Tuning a minibinder against a fructose-specific IIA component

The target is the fructose-specific IIA component of the PTS system from Sporanaerobacter acetigenes.

Target sequence: MDIISKDHIFLDEDLKTRDSVIEFIAKNAEQLGISDDSEETEKDLWERENSFATSIDSILAIPHAKSESIKVASILMITTKEIIPWGDAKVDLIISLLIPKENKDNLHLTLLSKLSAKLMDDDFVRFLKTEKNKEEICKVILKTISAKEN

Starting binder: MTKEEKLEKYLKALKEILEKNVDNEKAKEALKSAINAIEFFHKKGELKRAEGFLDLLKLIYNEEGIVIPPEKMEEVEELFDKIEKLIKELEQ

The predicted pose of the binder on its target:
């Protein structure tokens, strides 16, 4: 099962708050079969978010969780119609990392490392915020998380 | 020593402490990537972006799977505070 597919990409969503985005992530994770309990997924996303808000500059937010409710490691990407508040930042790009609890490989750290390396690239960030072809977005994200680090 | 030179010194010290004291290789890679981003944007004079990557560094540092001796945690967090203060002062 692919960690990201076209069905994981949500463009120009009319979501106005962090609360609504986190709820949206949890609901869609259940509908896609990634999660078997959207309420537990939402709770676990909030537990991580409340520890330290997941916004990075005003570039994006990375709400993420390791959860018993998550059955398949997955990435969701959301862009919003309007810039929304996220902790002390304002963002319109959200990349969510949903990781099964039993994952022993520290996949969340690997994904964060690979994403943080690409977030230095303004062309990459602009591409994610403006590209409308979901299949092209999937290709680029898959390439980013599959790249070998040196 | 200038504020820029102090910032570079603290970033180097932070990188060294984490390299020596974090035992998970994936954790080391994630932390180093965030520190490199802070250095990169500091050198470009884009201090607001450097501050954003300090937030990423703190986010990674607080992730499950990061294990470091308790006495080194205090040193790391003190460096976070010093780095943040310098970035904010340089932004003025």
């Amino acid at each position: 099962m692919d960690i990201i597919s076209k069905d994981h990409i949500f463009l120009d969503e009319d979501l106005k708050t962090r609360d609504s985005v986190i709820e949206f992530i949890a609901k869609n994770a259940e509908q896609l079969g990634i999660s078997d309990d959207s309420e537990e997924t939402e709770k676990d996303l909030w537990e991580r978010e409340n520890s330290f808000a997941t916004s990075i500059d005003s570039i994006l937010a990375i709400p993420h969780a390791k959860s018993e409710s998550i059955k398949v490691a997955s990435i969701l990407m959301i862009t919003t119609k309007e810039i929304i508040p996220w902790g002390d930042a304002k963002v319109d790009l959200i990349i969510s990392l949903l990781i099964p609890k039993e994952n022993k490989d520290n996949l969340h750290l690997t994904l964060l490392s690979k994403l943080s390396a690409k977030l230095m690239d303004d062309d990459f960030v602009r591409f994610l915020k403006t590209e409308k072809n979901k299949e092209e977005i999937c290709k680029v994200i898959l390439k980013t998380i599959s790249a070998k680090e040196n | 020593m200038t504020k820029e030179e102090k910032l570079e010194k603290y970033l180097k010290a932070l990188k060294e402490i984490l390299e020596k004291n974090v035992d998970n290789e994936k954790a080391k890679e994630a932390l180093k990537s965030a520190i490199n981003a802070i250095e990169f944007f500091h050198k470009k004079g884009e201090l607001k972006r450097a501050e954003g990557f300090l937030d990423l560094l703190k986010l990674i540092y607080n992730e499950e799977g990061i294990v470091i001796p308790p006495e080194k945690m205090e040193e790391v967090e003190e460096l976070f505070d010093k780095i943040e203060k310098l970035i904010k002062e340089l932004e003025q």

Every structure and binding outcome here is computed, not measured.

The first mutant is K26E, and predicted affinity is up. On binder helix 2, K26 lies against target D105 and hydrogen-bonds to its backbone, whereas E26 only grazes target N106, L109 and T110. Binder L59 also loses contact with target H64. These changes don't explain the gain, but K26E enters the parent sequence.

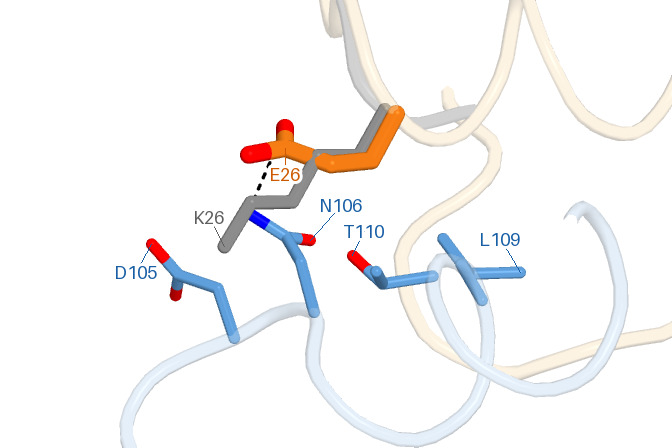
K26E near target D105, N106, L109 and T110, with the old side chain gray, the new one orange and target residues blue. Throughout, dashed lines are the polar contacts of just the one model drawn; the text goes by what most predictions agree on, which may be fewer bonds.

With L57V and I68L together, the binder is expected to hold the target more strongly. Neither position, on helix 3 and in the following loop, makes steady target contact before or after, so any effect is presumably indirect. Both are carried forward.

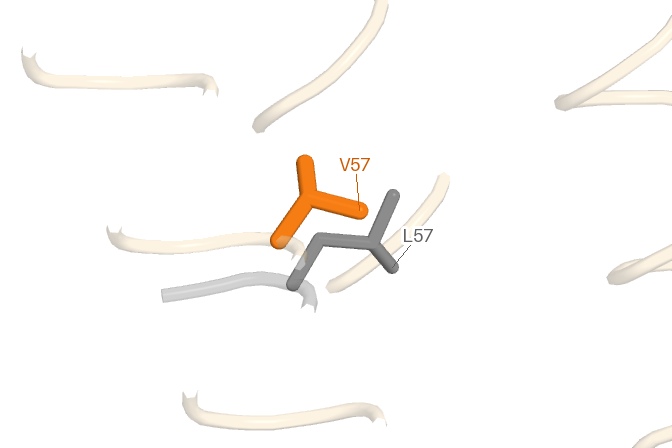
L57V, with no target residue close enough to draw.

For the E64R mutant, predicted affinity falls sharply. E64, on helix 3, has a backbone-mediated hydrogen bond with target H108; arginine instead forms a salt bridge with target E47. The new ion pair apparently cannot replace what glutamate provides beside H108, and E64 stays.

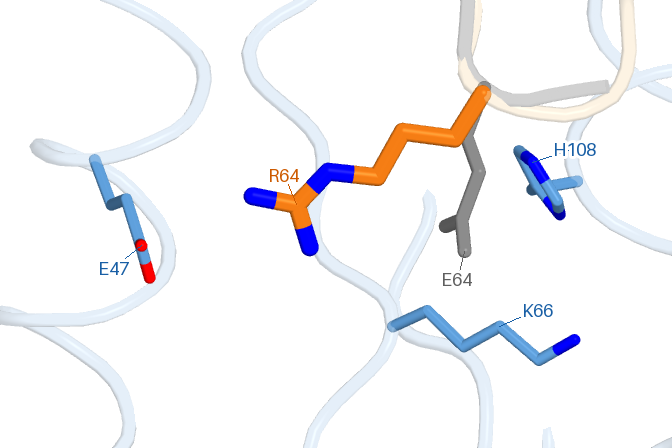
E64R with target E47, K66 and H108.

Next come R49L, N62F and E64K, all on helix 3, and predicted affinity is far down. In the parent, R49 pairs with target D122, N62 rests on target F52, and E64 bonds to target H108. The mutant cannot be placed reliably, so its contacts are unknown. Reversing the charge at 64 is a suspect, though not isolated here. None is kept.

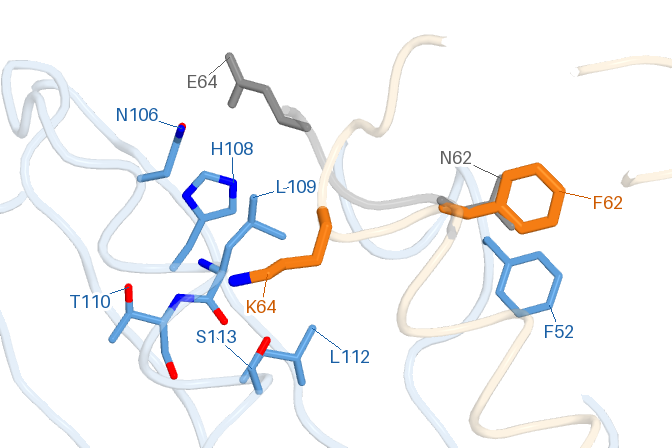
E64K and N62F, laid onto the earlier pose, with target F52, H108 and L109 among the residues drawn.

If the binder takes E26S, it should bind more strongly in the model. As the parent is now modelled, E26 hydrogen-bonds to target T110 and forms a salt bridge with target K114. Serine simply sits against T110, while binder N24 picks up a hydrogen bond to T110 and binder A27 meets target L109. A short side chain may let this end of helix 2 settle closer. S26 is adopted.

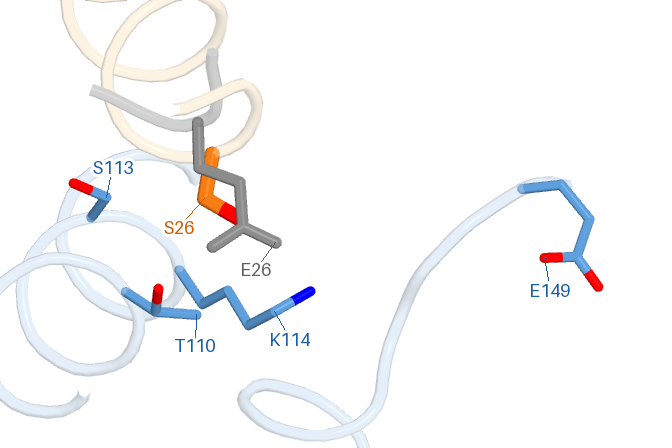
E26S with target T110, S113, K114 and E149.

For A27S, one residue along, computed affinity falls. The alanine methyl rests on target L109, but serine only brushes L109 and S113, and binder N24 and S26 lose their contacts with target T110. A hydroxyl probably suits this snug, nonpolar spot poorly, so the parent is unchanged.

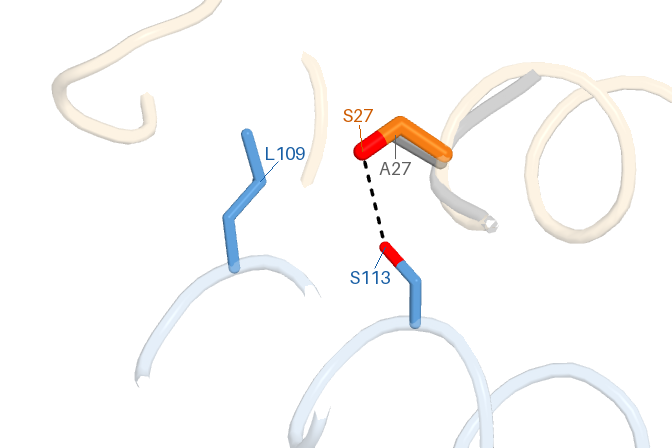
A27S beside target L109 and S113.

Mutant A27F comes out with predicted affinity far down. Phenylalanine still reaches target L109, but the binder shifts, gaining contacts with target R48 while N24 loses L109 and both N24 and S26 lose T110. Taken with the serine result, this suggests that position 27 needs to be small as well as nonpolar. Alanine stays.

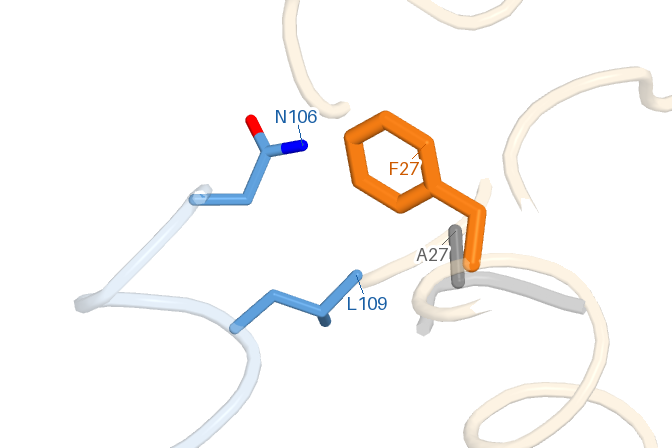
A27F with target N106 and L109, the old binder laid onto the new pose.

Given F40A, the binder is predicted to bind less strongly. F40, farther along helix 2, covers target M120, and alanine makes no steady contact. Binder L56 also loses target L119. New contacts, including a salt bridge from binder R49 to target D57, seem not to compensate for uncovering the methionine, and F40 is retained.

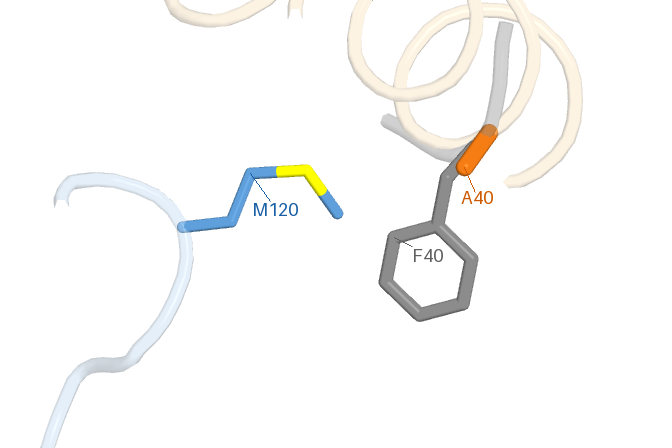
F40A beside target M120.

For A37L, a helical turn earlier, modelled affinity drops steeply. Alanine already touches target M120; leucine touches S116 too, but the pose moves. Binder R49 and F53 gain target D57 and I56 respectively, while F53 loses target L119 and N24 loses target L109 and T110. The likely problem is too much bulk where the surfaces already meet. A37 stays.

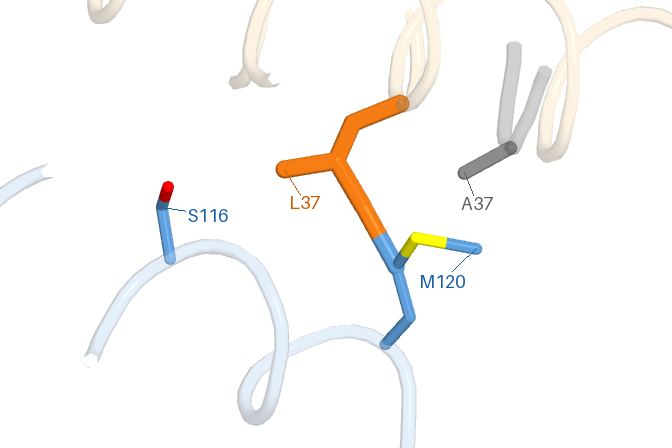
A37L with target S116 and M120.

With D55F on helix 3, predicted affinity is far down. Aspartate only skims target F52 and S55, whereas phenylalanine lies across target F52, T54, S55 and I56. The binder shifts, however, and N24 and S26 lose their hold on target T110. Extra contact with this loop apparently costs the fit elsewhere, and the substitution is dropped.

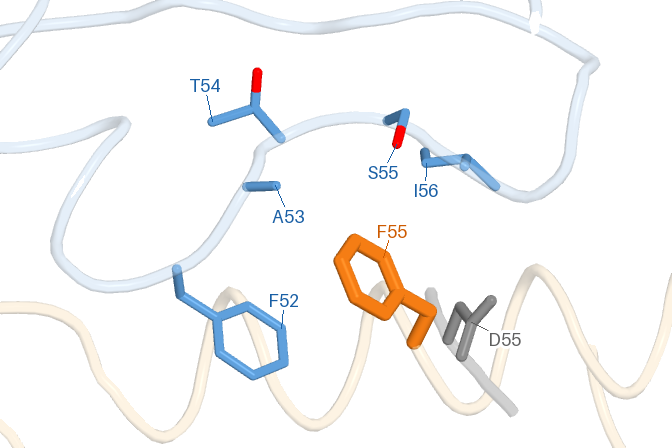
D55F against the target loop from F52 to I56.

If L56 becomes glutamate, the binder is expected to bind much less strongly. This helix 3 leucine nestles among target I56, S116 and L119, and L56E retains only S116. A carboxylate is costly to strip of water and probably a poor match for two aliphatic side chains. The parent keeps leucine.

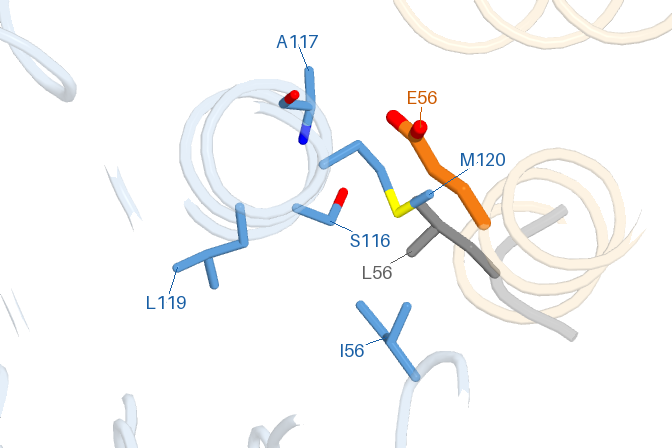
L56E with target I56, S116, A117, L119 and M120.

For the mutant combining F40H, D55N and N62V, predicted affinity rises. Histidine keeps a ring on target M120, N55 settles on target F52, and V62 gives up a marginal contact with F52. The pose shifts: binder S26 moves from target T110 to N106 and L109, N24 loses L109 and T110, and binder E29 gains a backbone hydrogen bond with target S113. No one substitution can be credited, and all three join the parent.

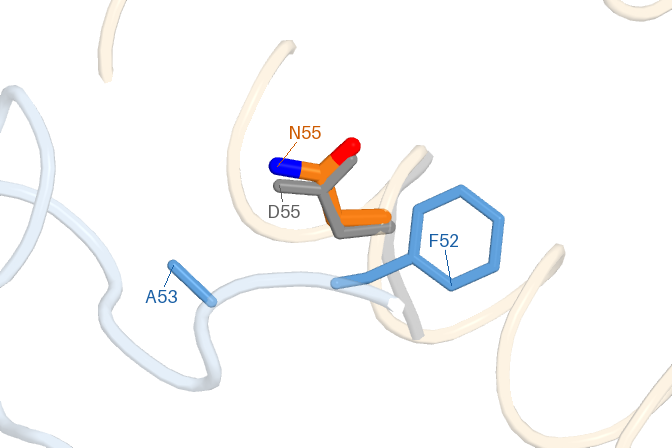
D55N with target F52 and A53, the old binder laid onto the new pose.

Mutant L59G has predicted affinity up. The helix 3 leucine presses on target R48, F52 and H64; glycine hardly reaches R48 and F52, and binder N55 loses its packing on F52. Glycine usually destabilizes a helix, and the lost contacts don't account for the improvement, though relief of crowding is possible. G59 is carried forward.

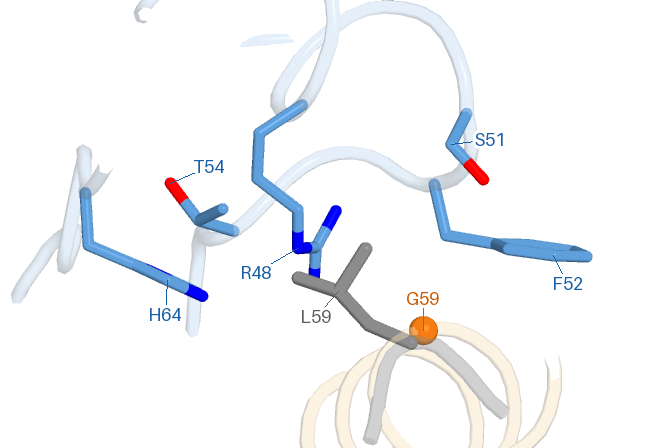
L59G with target R48, S51, F52, T54 and H64.

With I60M next door, the binder should bind about as strongly in the model. Isoleucine rests on target L112; methionine reaches both L112 and L109, and binder N55 regains target F52. Either hydrophobic side chain seems adequate, and the parent keeps I60.

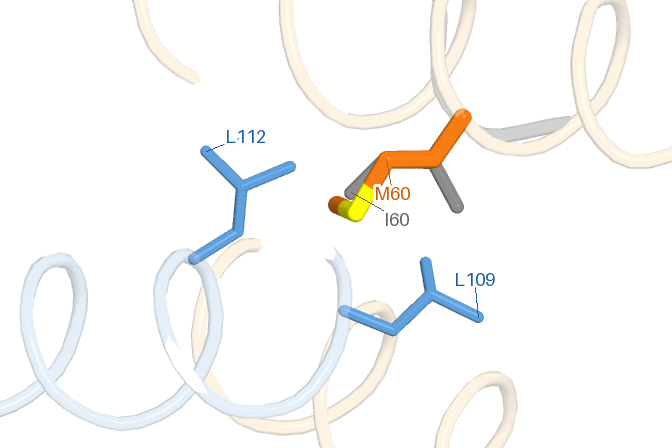
I60M with target L109 and L112.

For N55I, L56D and E64M together, computed affinity falls a long way. In the current parent, N55 and L56 touch the target only lightly, while E64 hydrogen-bonds to target H108 and lies against H108 and L109. No dependable pose emerges for the mutant. Another acid at 56 and another loss of glutamate at 64 echo earlier setbacks, but their effects cannot be separated. All three are discarded.

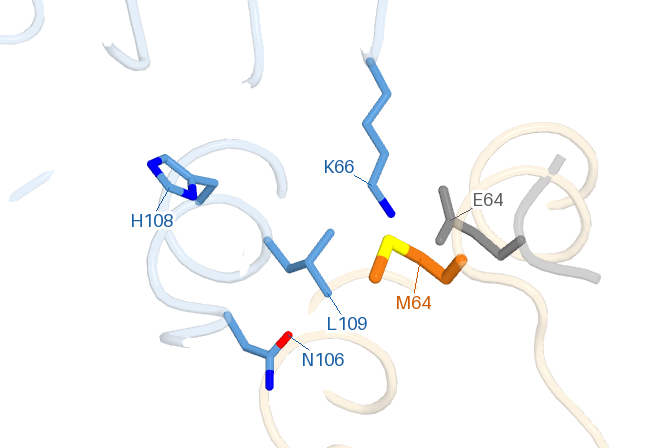
E64M with target K66, N106, H108 and L109.

The mutant with H40E, G59L and E84K has predicted affinity far down. E40 still touches target M120 but lacks histidine's hydrogen bond to its backbone. L59 packs against target F52, T54, H64 and L112, while position 84, on helix 4, makes no steady contact either way. The pose shifts, and binder E29 and S33 lose their hydrogen bonds with target S113. This fits a preference for a ring at 40 and little bulk at 59, without isolating either. The parent stands.

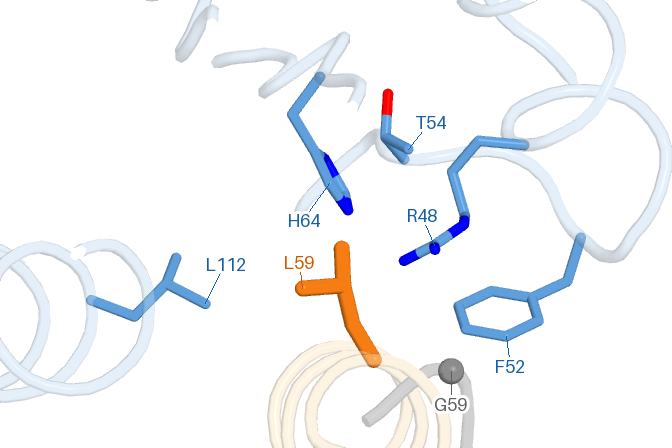
G59L with target R48, F52, T54, H64 and L112.

The best design overall carries K26S, F40H, D55N, L57V, L59G, N62V and I68L. It is predicted to bind far better than the starting binder, with a confidently modelled interface.

Final binder: MTKEEKLEKYLKALKEILEKNVDNESAKEALKSAINAIEHFHKKGELKRAEGFLNLVKGIYVEEGIVLPPEKMEEVEELFDKIEKLIKELEQ

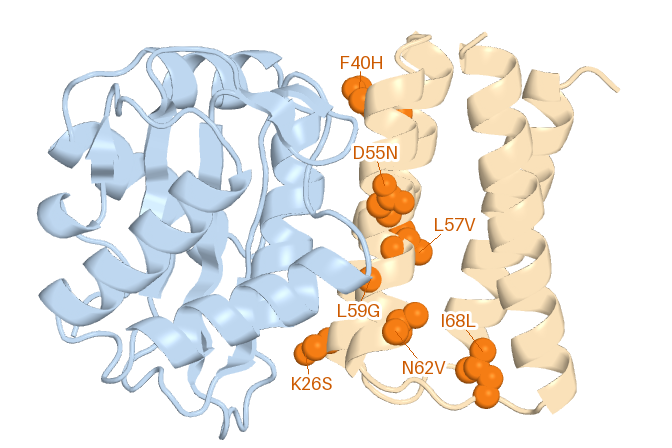
The final complex, with the target pale blue, the binder pale orange and side chains that differ from the start as orange spheres.

The predictions favor a close fit of binder helices 2 and 3 along the target surface from L109 to M120. On helix 2, that means small residues: serine at 26, alanine at 27 and 37, and A30 and S33 against target S113. Target M120 is best covered by a ring at binder 40, histidine or phenylalanine, alongside F41. On helix 3, they favor leucine over an acid at 56, isoleucine or methionine at 60 against target L112, and glutamate at 64 beside target H108. Binder F53 against target I56 and L119, R49 against the target's I56 to I59 loop, and E63 against target R48 and S51 also carry the final interface, though none was tested alone.

Near target F52, the models prefer a light touch, with a modest polar residue at binder 55 and glycine at 59. The things to avoid are bulk at 27, 37 or 55, a hydroxyl at 27, trimming 40 to alanine, and positive charge at 64. Added local contact is repeatedly a poor predicted trade when it displaces the rest of the binder.